Engineer: The target is phosphoglycolate phosphatase from Acidobacteriota: MPLCFDLDGTLGSFGGGYLLLRETLAEAWGSPVERADLESCAGSTDWEIVDELHRARFGRGLGENDYAAFESACLAKFERTFHPEGRAPLPHAGLIEGLRLLLDRGHELWLVSGNTPKVLDFKAEALKLDPRIHRLGSLPHHDRAGLIRHALERGPAPDLYAGDRPHDRDAAAQAGVPFLAVGDAVPGPHPILAPHAEAEALVETIERLLHGWRPSPTAS

The starting minibinder is: MLSVERLFEKNGMDAELRLAGEKNGAVVFTNVPEEAAKKIRALGLKLAMYFQEPGTGNYFLSMEKMPLEELEKYEKKLKEALKILEEAKQ

Co-folded model of the target and the binder:
């Protein structure tokens, strides 16, 4: 049963990421893209946001070649910004180690993210996430719930989706999966795990929610 | 022995100080009825985990792991949390 996780705000942060997205679009389209333009979008994935803004500016939907060009340009900006002598990402180190512990305990893990696939790969590598974790980025014509459901089509329904924003909870509900909130930004009655929680806290939270918590397994 | 360690010497399986190494720990509350869990959360303890367990309807709460000296700053709130838990089990 797969456990699905968002990346940004859940496993770590890449400060200034929305600025890089805005700069990428402004350069591609030859005029500024404001923070308010992004904030007015109904969608929360890169495909949705760029498609909505493309429709607003050009009167037609985003083509897949245009999306691929956006992905490549955006990746280049992340690569130039986040490197050893540049800006560092801010990992949730305990949660990242907790994912490794969950994998060692036999759980199947997925990143399900609104980032374009190549930017998601870049971010996962920058946070040093375990390569056994499957990665699903923002596919053309999919909203966040659609990405969660896309992971489901590869096997049994996921046991949960973890995220830090209201759109994560809404996407989990729309996809019919239980939600785990990382941090306090999402109101309502749901499980909560602190973003700076230690690895064992993630394992205990997940396994208690799944009725299967096994304290501190011995080396077996 | 710090005052916070003494607080949890006598508590049963529903409230404990989980030690991590020599100088760190996390306070954990288990089997907490829902209304008690809401009251305990409102105290402003620095929680790492807060959720209703499937099957029982009771809550699991854990503070963040921290140095015992830092945990000592929460002694008054922890005493109130233990009182809330005790009253909920009457």
């Amino acid at each position: 049963m797969p456990l699905c996780f968002d990346l940004d705000g859940t496993l770590g942060s890449f400060g200034g990421g929305y600025l890089l997205l805005r700069e990428t679009l402004a350069e591609a389209w030859g005029s500024p893209v404001e923070r308010a333009d992004l904030e007015s979008c109904a969608g929360s994935t890169d495909w949705e946001i760029v498609d909505e803004l493309h429709r607003a500016r050009f009167g037609r939907g985003l083509g897949e070649n245009d999306y691929a060009a956006f992905e490549s340009a955006c990746l280049a900006k992340f690569e130039r910004t986040f490197h050893p002598e540049g800006r560092a990402p801010l990992p949730h180190a305990g949660l990242i180690e907790g994912l490794r512990l969950l994998l060692d305990r036999g759980h199947e893990l997925w990143l399900v993210s609104g980032n374009t696939p190549k930017v998601l790969d870049f971010k996962a590598e920058a946070l040093k996430l375990d390569p056994r974790i499957h990665r699903l980025g923002s596919l053309p014509h999919h909203d966040r719930a659609g990405l969660i459901r896309h992971a489901l089509e590869r096997g049994p329904a996921p046991d949960l989706y973890a995220g830090d924003r209201p759109h994560d909870r809404d996407a989990a509900a729309q996809a019919g999966v239980p939600f785990l909130a990382v941090g306090d930004a999402v109101p309502g009655p749901h499980p909560i795990l602190a973003p700076h929680a230690e690895a064992e806290a993630l394992v205990e939270t997940i396994e208690r929610l799944l009725h299967g918590w096994r304290p501190s397994p011995t080396a077996s | 022995m710090l005052s916070v360690e003494r607080l949890f010497e006598k508590n049963g399986m529903d409230a404990e100080l989980r030690l991590a190494g020599e100088k760190n720990g996390a306070v954990v509350f288990t089997n907490v009825p829902e209304e008690a869990a809401k009251k305990i959360r409102a105290l402003g303890l620095k929680l790492a985990m807060y959720f209703q367990e499937p099957g029982t309807g009771n809550y699991f709460l854990s503070m963040e792991k921290m140095p015992l000296e830092e945990l000592e700053k929460y002694e008054k709130k922890l005493k109130e949390a233990l009182k809330i838990l005790e009253e909920a089990k009457q």

Analyst: All structures and outcomes here are computed predictions, not laboratory measurements.

Engineer: What happens with leucine in place of the binder's Ala48 and tyrosine in place of Phe51, both on strand 3, plus alanine in place of loop residue Gly55?

Analyst: This candidate is predicted to bind far worse. Originally, Ala48 makes a backbone hydrogen bond with target Ala194, Phe51 nestles against target Pro191, Thr205, Arg208 and Leu209, and Gly55 grazes target His211. The candidate has no reliable pose. An added hydroxyl may suit Phe51's largely nonpolar surroundings poorly, but no substitution is isolated.

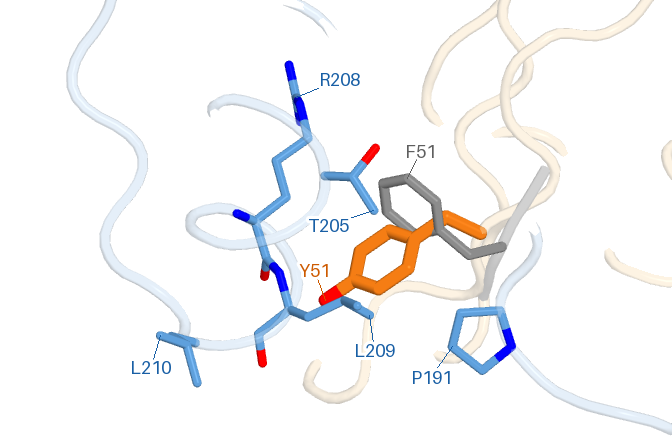
Tyrosine (orange) in place of Phe51 (gray), overlaid on the earlier pose, with target Pro191, Thr205, Arg208 and Leu209 in blue. These views use one predicted model apiece and draw its polar contacts as dashes; the discussion ignores those that don't recur across predictions.

Engineer: And serine in place of Leu2, in the binder's opening loop?

Analyst: The modelled interaction gets stronger, making this the current lead. Neither residue steadily touches the target, so the contacts don't explain the gain.

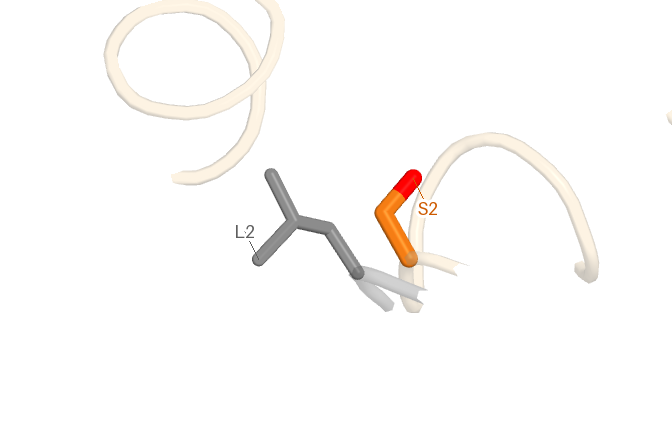
Serine in place of Leu2, with no target residue close enough to show.

Engineer: What about lysine in place of Arg6 on helix 1, with arginine in place of Ser62 on strand 4?

Analyst: The pair is computed to be unfavorable. Position 6 has no lasting contact either way. Unlike serine, Arg62 forms a salt bridge with target Glu198, and binder Met49 and Pro54 gain packing, which leaves the decline unexplained.

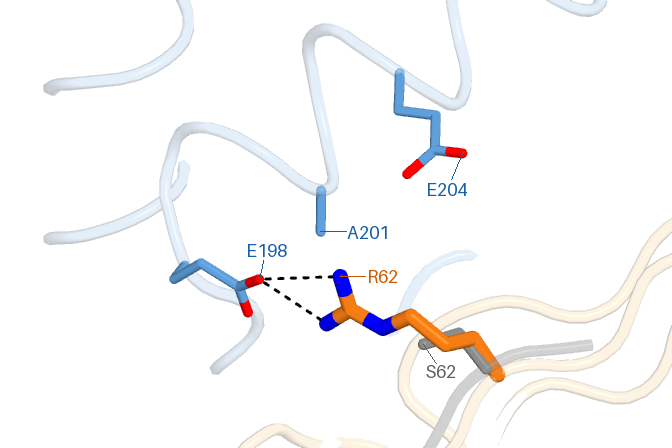
Arginine in place of Ser62, near target Glu198, Ala201 and Glu204.

Engineer: Suppose we put phenylalanine in place of Met49 on strand 3 and, in the loops, tyrosine in place of Pro54 and glutamine in place of Glu64?

Analyst: Predicted binding is far worse. In the current lead, Met49 rests against target Ala201, Pro54 meets target Leu209, and Glu64 hydrogen-bonds to target His196. No dependable arrangement emerges afterward, perhaps because the new rings crowd the interface.

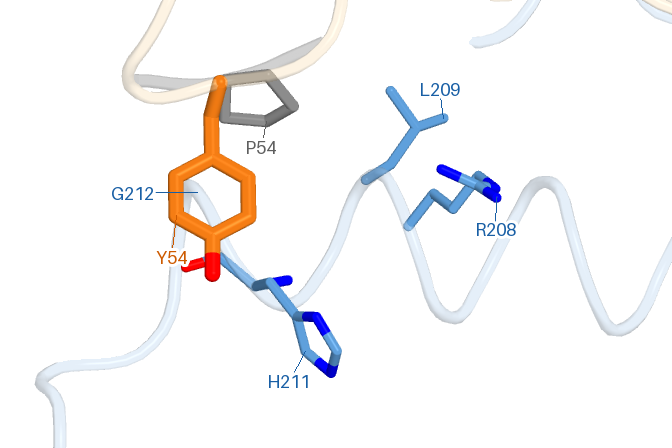
Tyrosine in place of Pro54, overlaid on the earlier pose near target Leu209 and His211.

Engineer: How about asparagine in place of both Arg41, on helix 2, and Met49?

Analyst: The modelled interaction gets much weaker, with no trustworthy pose. Short, neutral asparagine cannot reproduce Arg41's salt bridge to target Asp184, and probably replaces methionine poorly against target Ala201. Either loss could matter.

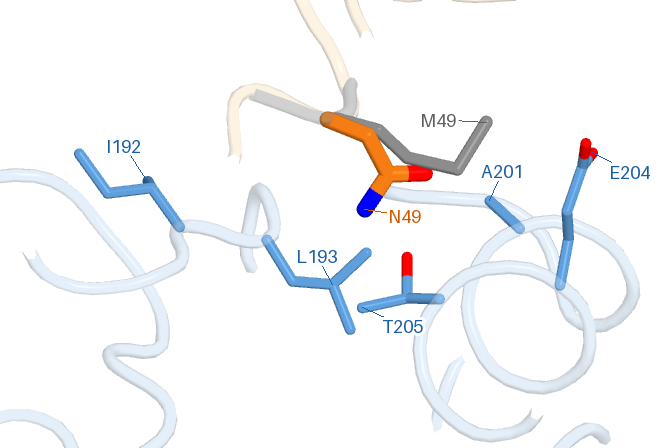
Asparagine in place of Met49, overlaid on the earlier pose near target Ile192, Ala201 and Thr205.

Engineer: And aspartate in place of both loop residue Glu53 and strand 4's Phe60?

Analyst: That is computed to be strongly unfavorable. Glu53 normally pairs with target Arg208, while Phe60 lies across target Glu204 and Arg208. The candidate's placement is uncertain, but Asp60 plausibly trades ring packing for repulsion from Glu204, and Asp53 has less reach.

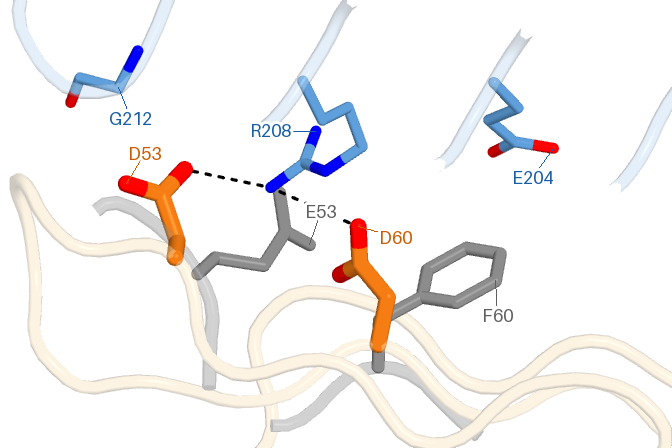
Aspartate in place of Phe60 and Glu53, with target Glu204, Arg208 and Gly212.

Engineer: What follows from asparagine in place of Arg18 on strand 1, tryptophan in place of Glu53, and glutamine in place of Glu64?

Analyst: The candidate is predicted to bind much worse and finds no convincing pose. It gives up the charges behind two salt bridges, Arg18 to target Glu204 and Glu53 to target Arg208, and alters the partner of target His196. Their separate costs are unknown.

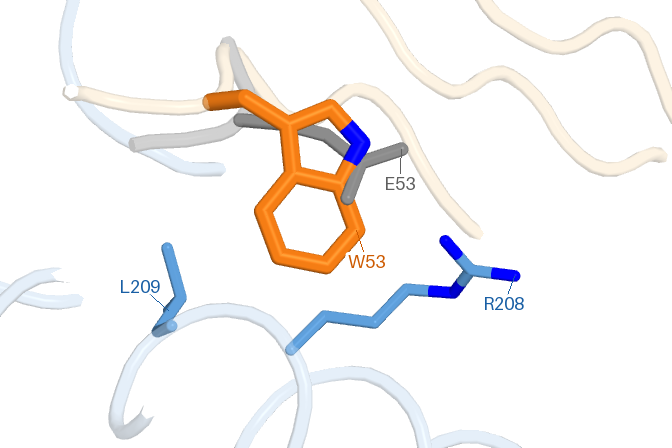
Tryptophan in place of Glu53, overlaid on the earlier pose near target Arg208 and Leu209.

Engineer: What about aspartate in place of loop residue Glu22, with alanine in place of Met49 and glutamate in place of Gln52 on strand 3?

Analyst: The modelled interaction gets much stronger, and all three join Ser2 in the current lead. Where Met49 leaned on target Ala201, Ala49 only brushes target Ile192, Leu193 and Thr205, while binder Pro54 gains packing against target Trp213. Position 22 still lacks steady contact, and position 52 still skims target Leu209. The smaller alanine may let the binder settle more snugly, though the credit belongs to the group.

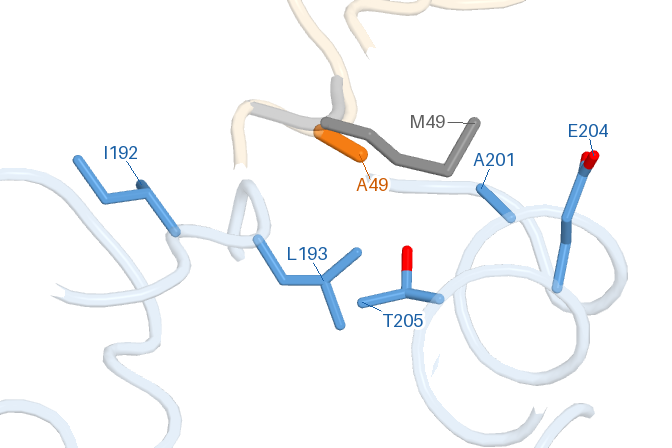
Alanine in place of Met49, among target Ile192, Leu193, Ala201 and Thr205.

Engineer: And tyrosine in place of both loop residue Leu47 and the new Ala49?

Analyst: Binding is predicted to be far worse. Leu47's light touch on target Ala194 and Ala49's glancing contacts give way to no reliable pose. Crowding at position 49 is plausible, but Tyr47 could contribute.

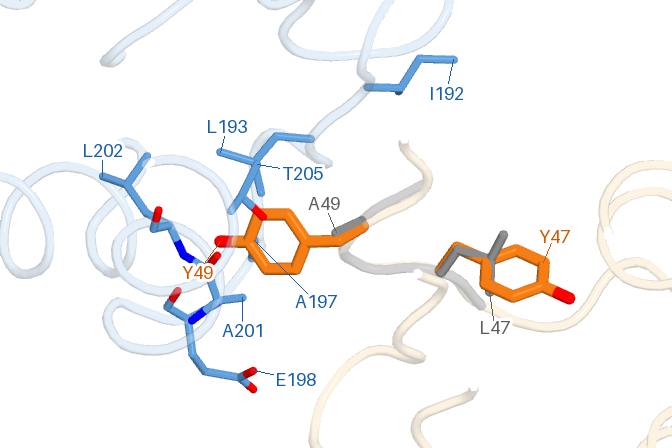
Tyrosine in place of Ala49 and Leu47, overlaid on the earlier pose near target Leu193, Ala197 and Ala201.

Engineer: What does leucine in place of Phe60 do alone?

Analyst: It is computed to be unfavorable. Leucine keeps the packing against target Arg208 but loses Glu204, suggesting that a broad ring better spans those two helix side chains.

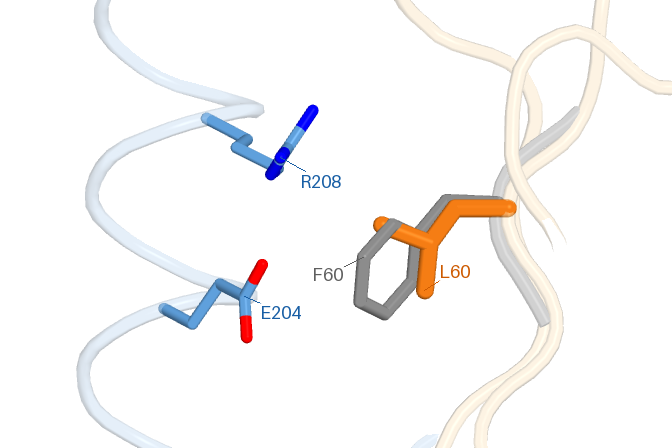
Leucine in place of Phe60, beside target Glu204 and Arg208.

Engineer: How about leucine in place of Ala48, with glutamine in place of Glu53?

Analyst: The modelled interaction gets far weaker. Leu48 keeps the contacts with target Ala194 and Ala197 and adds His196, and binder Lys65 gains a salt bridge to target Glu198. However, position 53's salt bridge with target Arg208 becomes a hydrogen bond, and binder Pro54 loses target Gly212 and Trp213. Those losses may outweigh the gains.

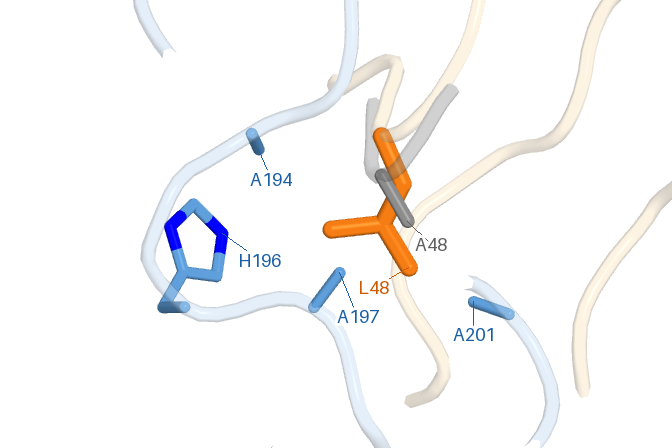
Leucine in place of Ala48, near target Ala194, His196 and Ala197.

Engineer: And leucine in place of Phe51, with alanine in place of Pro54?

Analyst: This pair is predicted to bind far worse. Leu51 reaches the same target residues as phenylalanine, though perhaps less fully. Ala54 makes backbone hydrogen bonds with target Arg208 and Leu209, but proline's packing against Leu209, Gly212 and Trp213 disappears. Reduced nonpolar contact is a likely cause.

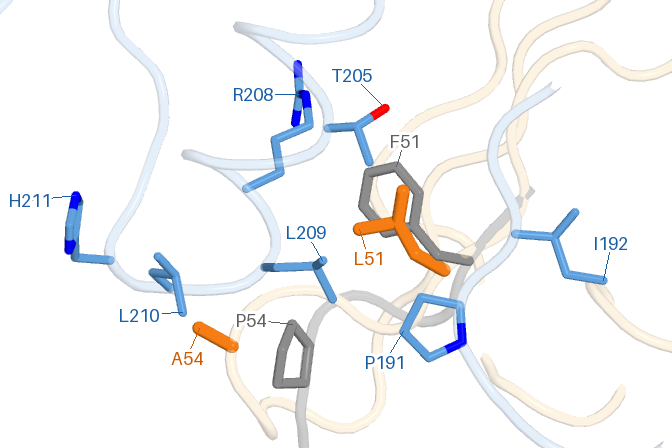
Leucine in place of Phe51 and alanine in place of Pro54, with target Pro191, Thr205, Arg208 and Leu209.

Engineer: What about just arginine in place of Pro54?

Analyst: Predicted binding gets worse. Arginine hydrogen-bonds to the backbone of target Leu209, which apparently fails to repay the loss of proline's packing.

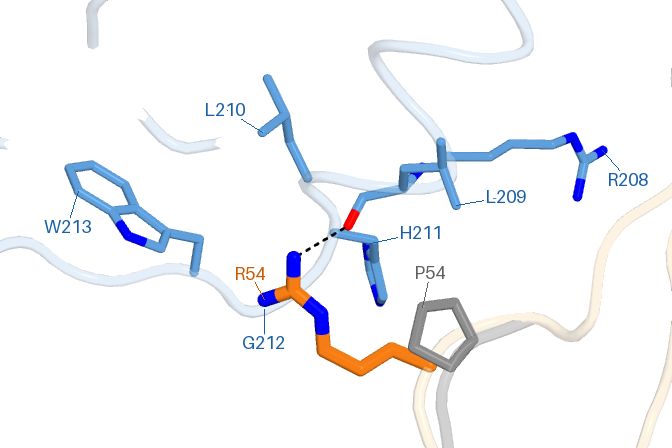
Arginine in place of Pro54, near target Leu209, Gly212 and Trp213.

Engineer: And methionine in place of Pro54?

Analyst: That is computed to be highly unfavorable. Methionine retains target Trp213 but loses Leu209 and Gly212. Being nonpolar seems insufficient here: proline's compact ring may both fit the helix surface and hold the binder's loop in shape.

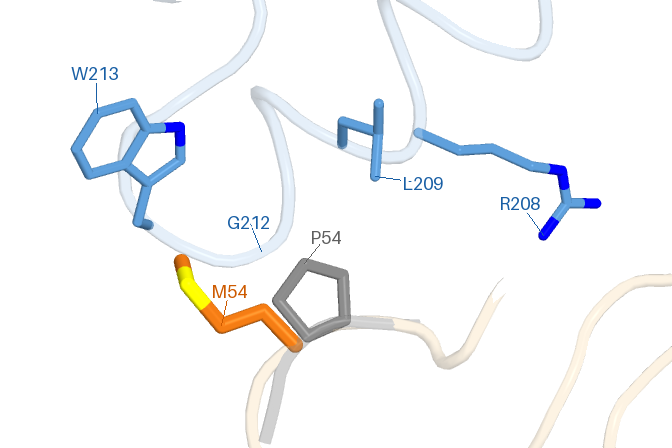
Methionine in place of Pro54, beside target Leu209, Gly212 and Trp213.

Engineer: What happens with histidine in place of Tyr50 on strand 3, and tyrosine in place of Phe60?

Analyst: The modelled interaction gets weaker. His50 preserves the backbone bond to target Ile192 and adds packing there. Tyr60 keeps the ring's contacts and adds a hydrogen bond to target Glu204. Elsewhere, binder Arg41 loses its salt bridge to target Asp184, which might account for the decline.

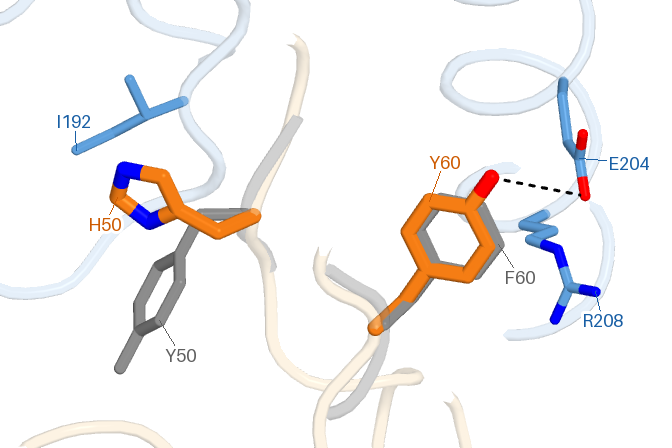
Histidine in place of Tyr50 and tyrosine in place of Phe60, with target Ile192, Glu204 and Arg208.

Engineer: How about arginine in place of Ser62, with alanine in place of Glu64?

Analyst: The candidate is predicted to bind better and becomes the current lead. Where serine had no steady partner, Arg62 forms salt bridges with target Glu198 and Glu204 and rests against Ala201. Ala64 surrenders the hydrogen bond to target His196, only grazing it and Glu198, while binder Lys46 now lies against that histidine. Arg62 was unfavorable earlier alongside Lys6, so removing Glu64's negative charge may help it engage this acidic patch, although other positions differ too.

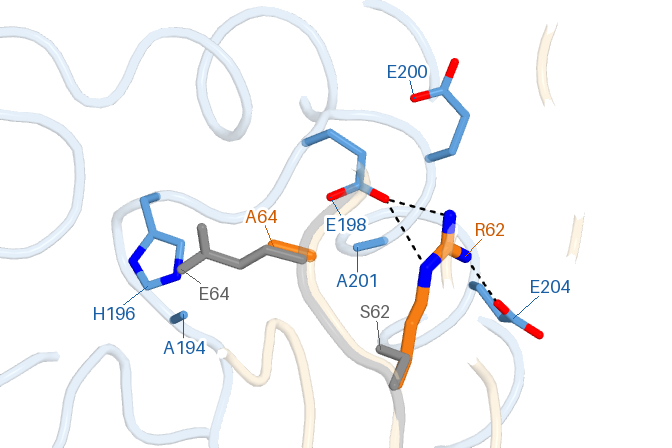
Arginine in place of Ser62 and alanine in place of Glu64, near target His196, Glu198, Ala201 and Glu204.

Engineer: Which design is best overall?

Analyst: That lead, carrying Ser2, Asp22, Ala49, Glu52, Arg62 and Ala64. Its interface is confidently modelled, and it is predicted to bind far better than the start: MSSVERLFEKNGMDAELRLAGDKNGAVVFTNVPEEAAKKIRALGLKLAAYFEEPGTGNYFLRMAKMPLEELEKYEKKLKEALKILEEAKQ

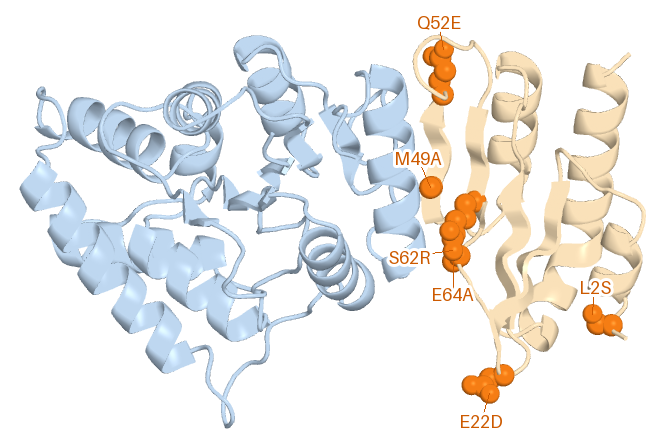
The whole complex, with the target pale blue, the binder pale orange and side chains changed from the start as orange spheres.

Engineer: What does this target want from a binder?

Analyst: The predictions favor a strand whose backbone at positions 48 and 50 pairs with target Ala194 and Ile192, probably with a small side chain at 49. Against the target's helix, they favor phenylalanine at binder positions 51 and 60 and proline at 54, the latter two supported by single substitutions. Around that packing they favor complementary charges: binder Arg18 and Arg62 for the target's Glu204 and Glu198 patch, Arg41 for target Asp184, and Glu53 for target Arg208, with alanine at 64 accompanying Arg62. They argue against replacing Pro54 or shrinking Phe60 and, less certainly because those substitutions come in groups, against bulk at 48 or 49, altering Phe51, or removing the salt bridges.